User: The target is a DUF4760 domain-containing protein from Bradyrhizobium: MQVLDHILRFMTLGTIIVSSIAIYAALHTNNRRVGADIFLKYSDRISNLRRTLPIAAFVERDAPCNLDMTPDERRAAHEIIYSIYELYELKVHGFLPSAIWKIREPDIERTLSLPFFRQELAALEGRFTRHPRFASWLEQLRRG

The starting design is an 80-residue minibinder: GAKEEAKILADMLKEGNDPEEILQIVALFLKDKDEKNRKAVYKDIVKVLAKADKKRRNGTFTDKDADKLEKELDKIFARA

The two are predicted to dock like this:
């Protein structure tokens, strides 16, 4: 009688723990679905923006620092930077699964390190003053 | 060969493919070269692509320009 009662209490506690893990796993899976949607939307947006920019903007070294750009091209470059900022904020606030960020991080760091994008980041310097975490991260990339 | 690689890049530029995809394909075509030769050839390829891209973006890029780009790229790849 006492042994059976302890087993039932243990099984009840175990059920609560398993149910809590299952709820956590379901919430985690849903966050991964939302993160995947954000990733695909981000990827499509970035690709479309890159198509409006000259190829010279994406050269890693020996690129001209002062590309002759139209206002639409400059706006596209700034929209790329803002899209990166938005993705970074989703990552920092836990809305973006770490695996998705790891896939994009090398490309993002490469883009922000390109001579042209360093130039455009400098032009946007004041826009990120109220976002010190992102500004600090940008400064780390600049030194690297 | 070099003619096929040149045609692929010229077609990608003509079709307005993503610049990052074009540059990744250039890097792929050069992966088997030594570092010194790869850098020199990459520089020349990018110069030719950037000139043709300016015409494409200005709306003045013709099929004749695409043929010229292909020939220029073929010469560069042949030197590699």
């Amino acid at each position: 009688m006492q042994v059976l009662d302890h087993i039932l209490r243990f099984m009840t506690l175990g059920t609560i723990i398993v149910s809590s893990i299952a709820i956590y796993a379901a919430l985690h899976t849903n966050n991964r679905r939302v993160g995947a949607d954000i990733f695909l939307k981000y990827s499509d947006r970035i690709s479309n923006l890159r198509r409006t920019l000259p190829i010279a903007a994406f050269v890693e070294r020996d690129a001209p620092c002062n590309l002759d750009m139209t206002p639409d091209e400059r706006r596209a470059a700034h929209e790329i930077i803002y899209s990166i900022y938005e993705l970074y904020e989703l990552k920092v606030h836990g809305f973006l699964p770490s695996a998705i960020w790891k896939i994009r991080e090398p490309d993002i760091e490469r883009t922000l390190s390109l001579p042209f994008f360093r130039q455009e980041l400098a032009a946007l310097e004041g826009r990120f003053t109220r976002h010190p975490r992102f500004a600090s991260w940008l400064e780390q990339l600049r030194r690297g | 060969g070099a003619k096929e690689e040149a045609k692929i890049l010229a077609d990608m530029l003509k079709e307005g493919n993503d610049p990052e995809e074009i540059l990744q394909i250039v890097a792929l075509f050069l992966k088997d070269k030594d570092e010194k030769n790869r850098k020199a050839v990459y520089k020349d390829i990018v110069k030719v692509l950037a000139k043709a891209d300016k015409k494409r973006r200005n709306g003045t890029f013709t099929d004749k320009d695409a043929d010229k780009l292909e020939k220029e790229l073929d010469k560069i790849f042949a030197r590699a």

Where do they meet?

Expert: The site centers on the target's hydrophobic Pro54, Ile55 and Phe58, bordered by charged residues including Arg50, Arg51, Glu73 and Arg110. The binder covers it with helices 2 and 3 and the loop leading into helix 2. All structures and effects described here come from calculation, not from experiment.

User: What does p.Glu20Trp do in the binder?

Expert: Glu20, in helix 2, rests against target Arg50 and Phe58 and forms a salt bridge with Arg110. The mutation is predicted to strengthen binding, so this variant becomes the working design, the basis for further comparison. Trp20 lies against target Arg50, Asp107, Arg110 and Thr111. Its broad ring probably buries enough surface to outweigh the lost salt bridge.

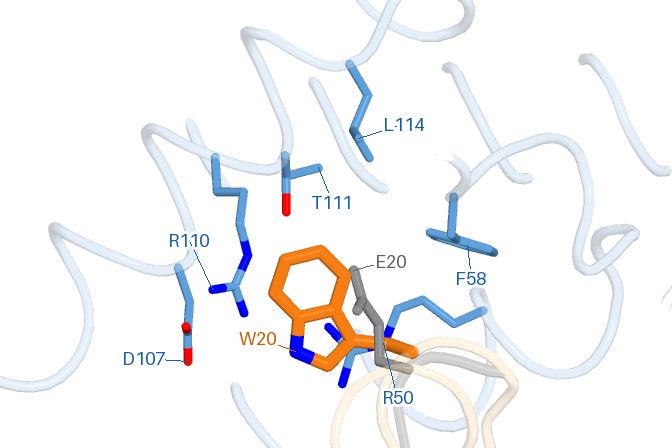
Binder p.Glu20Trp is shown with the old side chain in gray, the new one in orange, and target residues including Arg50, Asp107, Arg110 and Thr111 in blue. Only one of the repeated predictions is pictured each time, with dashes for its possible hydrogen bonds; the text counts only contacts that most of the models share.

User: What about p.Arg56Phe?

Expert: Arg56, in helix 3, hydrogen-bonds to the backbone of target Arg51. The calculation strongly disfavors this variant and finds no reliable bound arrangement, so Arg56 stays. A phenyl ring cannot donate that hydrogen bond, which may explain the loss.

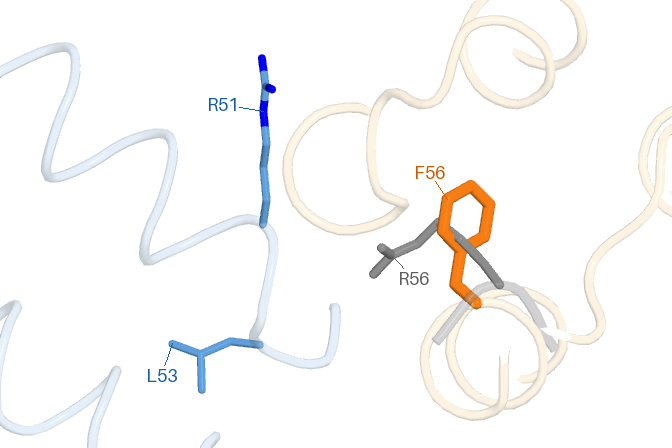
Binder p.Arg56Phe is overlaid on the earlier design's pose, beside target Arg51 and Leu53.

User: How do p.Asn17Asp and p.Lys43Arg fare together?

Expert: Asn17, in the loop, grazes target Arg51, while Lys43, in helix 3, just reaches target Arg61. Predicted binding is stronger, and both mutations enter the working design. Asp17 forms a salt bridge with target Arg51, Arg43 has no lasting contact, and binder Val46 loses its packing against target Val59. The new charge pair is a plausible cause, but neither mutation is tested alone.

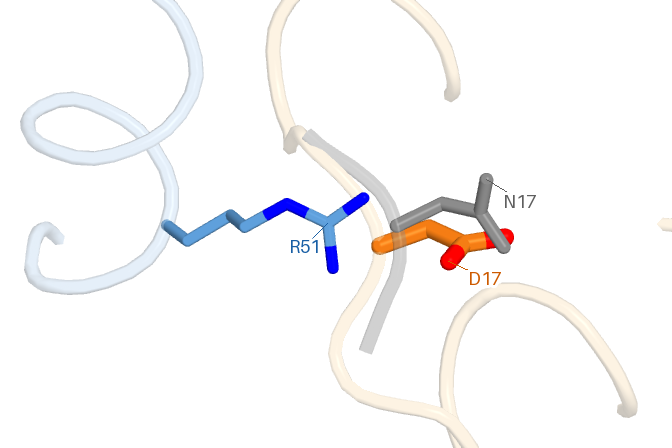
Binder p.Asn17Asp is shown with target Arg51.

User: And p.Pro19Tyr with p.Asp53Trp?

Expert: Pro19, at the start of helix 2, sits against target Arg50, Ile55 and Phe58. Asp53, in helix 3, touches target Ile55 and hydrogen-bonds to its backbone. The pair is expected to reduce affinity sharply and is dropped. No convincing complex emerges, perhaps because large aromatic rings crowd a closely fitted patch, though either mutation could be responsible.

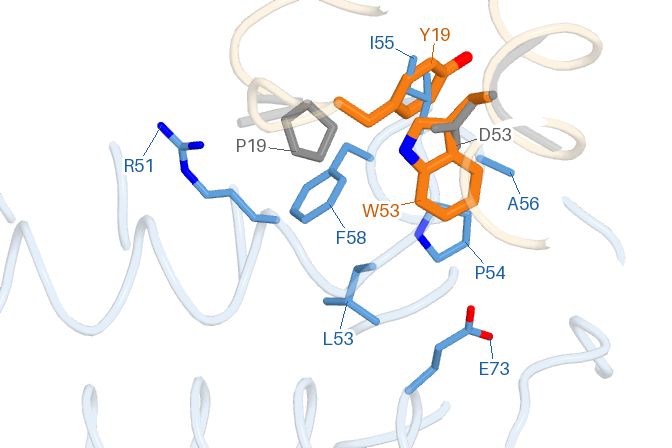
Binder p.Pro19Tyr and p.Asp53Trp are placed on the earlier design's pose, near target Pro54, Ile55 and Phe58.

User: What happens with p.Asp18Tyr?

Expert: Asp18, in the loop, hydrogen-bonds to target Ser47 and lies against Arg50, forming a salt bridge with it. Predicted binding is far weaker, so Asp18 is retained. The variant cannot be placed on the target with confidence. Tyrosine removes the negative charge and adds bulk where a short acid seems well suited.

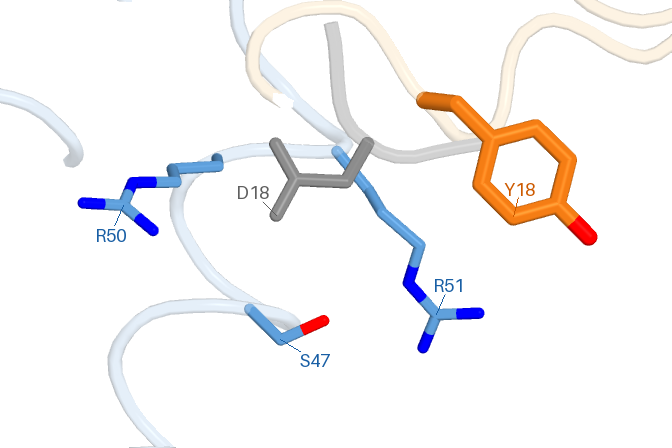
Binder p.Asp18Tyr is shown with target Ser47, Arg50 and Arg51.

User: What about combining p.Gly16Glu, p.Asp17Pro, p.Asp53Thr and p.Arg57Tyr?

Expert: In the loop, Gly16 brushes target Arg51 and Asp17 pairs with its charge. In helix 3, Asp53 holds the backbone of target Ile55. Binder Arg57 hydrogen-bonds to the target backbone at Thr52 and Leu53, leans on Leu53 and Pro54, and forms a salt bridge with Glu73. The combination is heavily disfavored by the calculation and is set aside. It yields no dependable pose. Losing several polar anchors at once is a likely reason, but the individual effects cannot be separated.

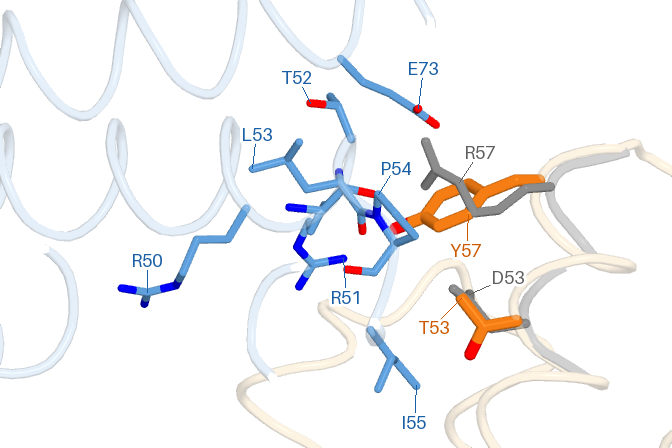
Binder p.Arg57Tyr and p.Asp53Thr are overlaid on the earlier design's pose, with target Thr52, Leu53, Pro54, Ile55 and Glu73.

User: What does p.Lys47Arg do?

Expert: Lys47, in helix 3, has no persistent contact with the target. Predicted binding is essentially unchanged, and the working design keeps lysine. Arginine finds no steady partner either, consistent with a neutral swap of positive side chains.

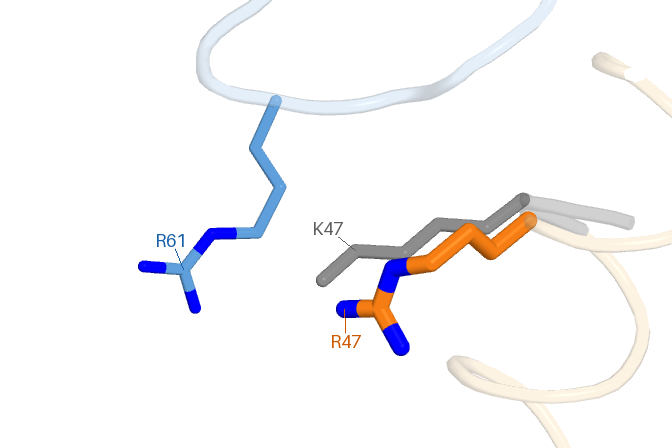
Binder p.Lys47Arg is shown with target Arg61.

User: How does p.Trp20Leu fare?

Expert: Trp20 spans target Arg50, Asp107, Arg110 and Thr111. The mutation is predicted to weaken binding, so tryptophan stays. Leucine reaches only target Arg50, suggesting that this position needs a broad side chain and that hydrophobicity alone is insufficient.

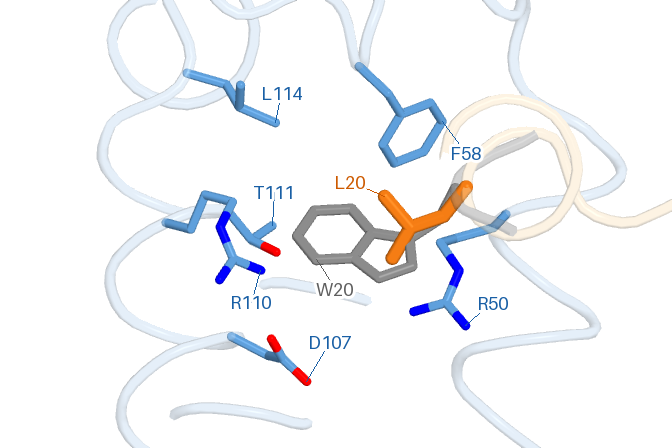
Binder p.Trp20Leu is shown among target Arg50, Asp107, Arg110 and Thr111.

User: And p.Ala50Val?

Expert: Binder Ala50, in helix 3, makes no stable contact with the target. Valine is favored by the calculation and joins the working design. It nestles against target Ile55 and Ala56, so its extra methyl groups probably fill a small hydrophobic gap that alanine leaves open.

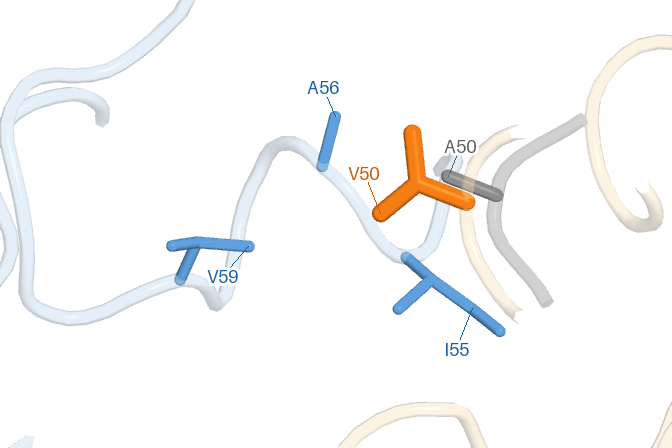
Binder p.Ala50Val is shown with target Ile55, Ala56 and Val59.

User: What happens when p.Asp18Tyr accompanies p.Pro19Tyr?

Expert: Asp18 engages target Ser47 and Arg50, while Pro19 fits against target Arg50, Ile55 and Phe58. This variant is predicted to weaken binding greatly and is discarded. No trustworthy complex is found. Since p.Asp18Tyr alone already gives a large predicted loss, the result says little about tyrosine at position 19.

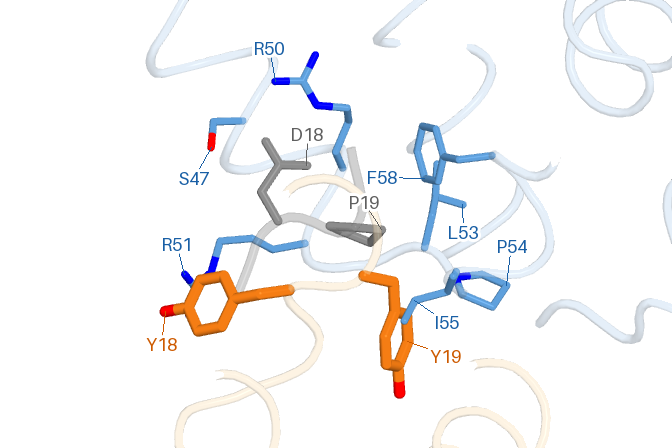
Binder p.Asp18Tyr and p.Pro19Tyr are placed on the earlier design's pose, beside target Ser47, Arg50, Ile55 and Phe58.

User: What about p.Pro19Asn with p.Arg43Pro?

Expert: Pro19 touches target Arg50, Ile55 and Phe58, whereas binder Arg43 has no regular partner. Predicted binding is much weaker, and neither mutation is kept. Asn19 still meets target Ile55 and Phe58 and adds a hydrogen bond to the Leu53 backbone, but leaves Arg50. Binder Trp20 trades target Thr111 for Phe58, and binder Leu23 gains target Val59. Meanwhile, binder Asp18 loses its hydrogen bond to target Ser47, and binder Val50 slips off target Ile55. The interface seems to shift, possibly because Pro19 is gone or because the new proline distorts helix 3.

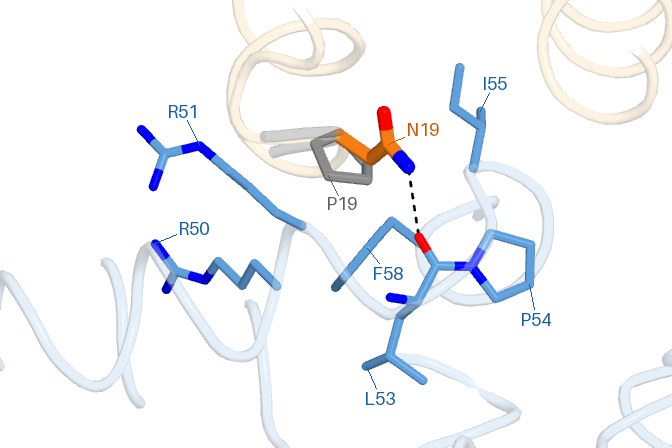
Binder p.Pro19Asn is shown with target Arg50, Leu53, Ile55 and Phe58.

User: How do p.Leu13Val, p.Val41Ala, p.Lys55Ala and p.Phe77Leu fare together?

Expert: Leu13, in helix 1, only skims target Ile55. Binder Val41 and Lys55 in helix 3 and Phe77 in helix 4 make no sustained target contact. The calculation shows no clear preference, so the working design stands. Val13 also skims Ile55 and the others remain unengaged, which probably explains why so little changes.

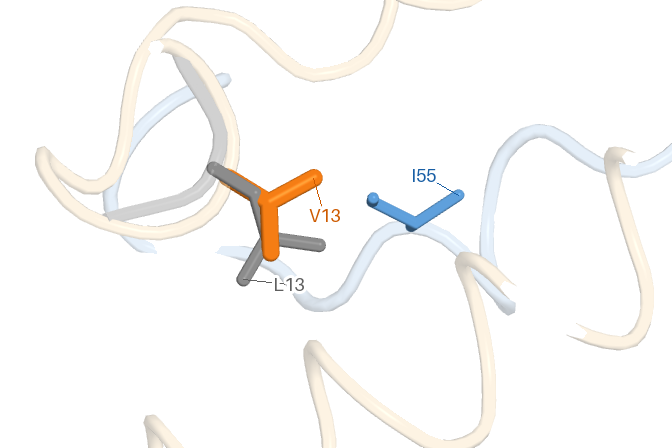
Binder p.Leu13Val is shown with target Ile55.

User: And p.Ile25Gln, p.Ala27Lys, p.Asn37Thr and p.Val48Ala?

Expert: Ile25 and Ala27 lie in helix 2, Asn37 and Val48 in helix 3, and none consistently touches the target. The set is expected to enhance affinity, and all of it is carried forward. Lys27 forms a salt bridge with target Glu60, although it also approaches the like-charged Arg110. The other new residues make no steady contact, while binder Arg57 picks up packing against target Leu53. The salt bridge may contribute, but no variant isolates it.

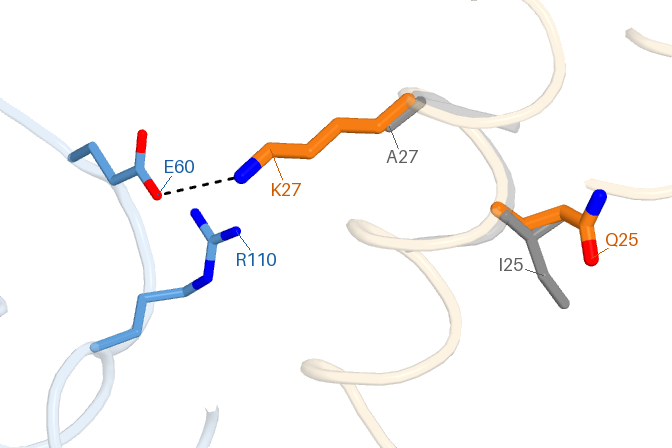
Binder p.Ala27Lys and p.Ile25Gln are shown with target Glu60 and Arg110.

User: What does p.Leu9Ile do?

Expert: Leu9, in helix 1, has no lasting target contact. Predicted binding stays about the same, and leucine remains. Ile9 is similarly uninvolved. Binder Val50 loses its contact with target Ile55, and the contacts do not explain why that carries no evident cost.

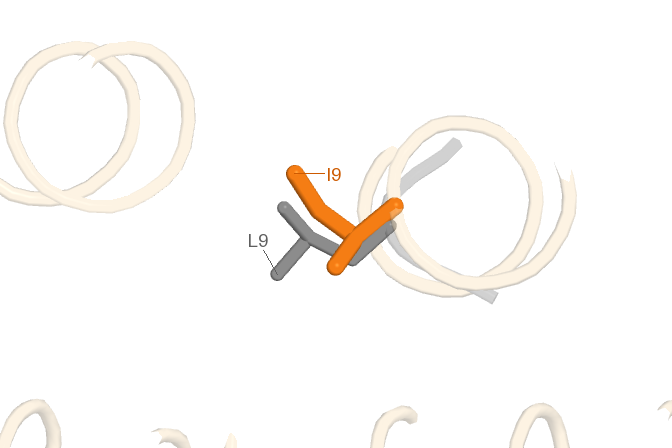
Binder p.Leu9Ile is shown, with no target residue near enough to draw.

User: What about p.Pro19Ala with p.Asp53Leu?

Expert: Pro19 rests on target Arg50, Ile55 and Phe58, and binder Asp53 hydrogen-bonds to the target's Ile55 backbone. Predicted binding is far weaker, and both original residues stay. No credible bound arrangement appears. Alanine lacks proline's rigid ring and leucine's side chain cannot hydrogen-bond, so either loss may matter even without aromatic bulk.

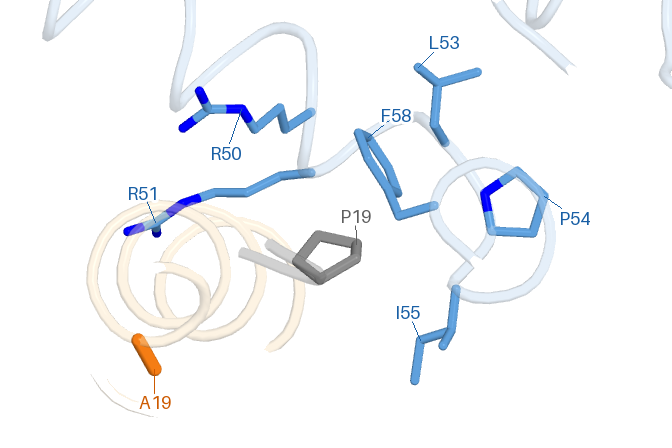
Binder p.Pro19Ala is overlaid on the earlier design's pose, with target Arg50, Ile55 and Phe58.

User: What does p.Trp20Leu do in the present working design?

Expert: Trp20 still covers target Arg50, Asp107, Arg110 and Thr111. Leucine is again expected to reduce affinity and is not adopted. It retains only target Arg50. Binder Lys27 no longer lies close to target Arg110, but any relief from repulsion apparently fails to make up for the lost packing.

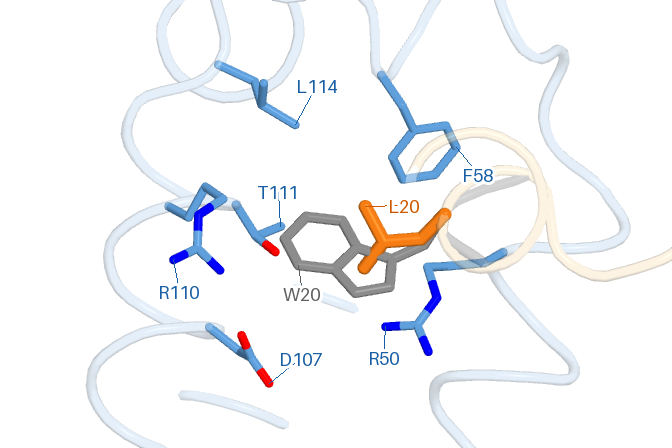
Binder p.Trp20Leu is shown with target Arg50, Asp107, Arg110 and Thr111.

User: Which design comes out best overall?

Expert: It carries p.Asn17Asp, p.Glu20Trp, p.Ile25Gln, p.Ala27Lys, p.Asn37Thr, p.Lys43Arg, p.Val48Ala and p.Ala50Val. Its predicted binding is far stronger than the starting design's, and its interface is modelled with confidence.

Its sequence is: GAKEEAKILADMLKEGDDPWEILQQVKLFLKDKDEKTRKAVYRDIVKALVKADKKRRNGTFTDKDADKLEKELDKIFARA

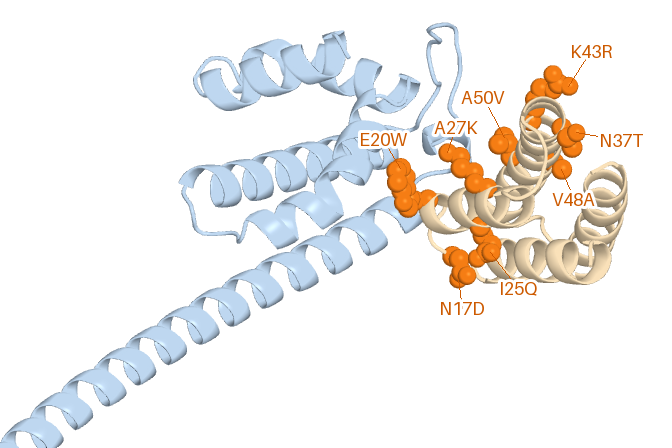
The whole final complex is shown with the target in pale blue, the binder in pale orange, and side chains that differ from the start as orange spheres.

User: What does this target want from a binder?

Expert: The predictions favor a snug hydrophobic center, with binder Pro19, Leu23 and Val50 around target Ile55, Ala56 and Phe58. Beside it, they prefer a broad tryptophan at binder position 20, reaching from target Arg50 to Thr111.

Around that center, they favor matched charges and hydrogen bonds. Binder Asp18 pairs with target Arg50 and binder Arg57 with target Glu73, while binder Asp53, Arg56 and Arg57 can grip the target backbone. An acid at binder position 17 and a lysine at 27 may help, though each arrives with other mutations.

The predictions argue against leucine at binder position 20, tyrosine at 18 and phenylalanine at 56. Every variant replacing binder Pro19, Asp53 or Arg57 is also strongly disfavored, so keeping them is prudent, although none is changed alone.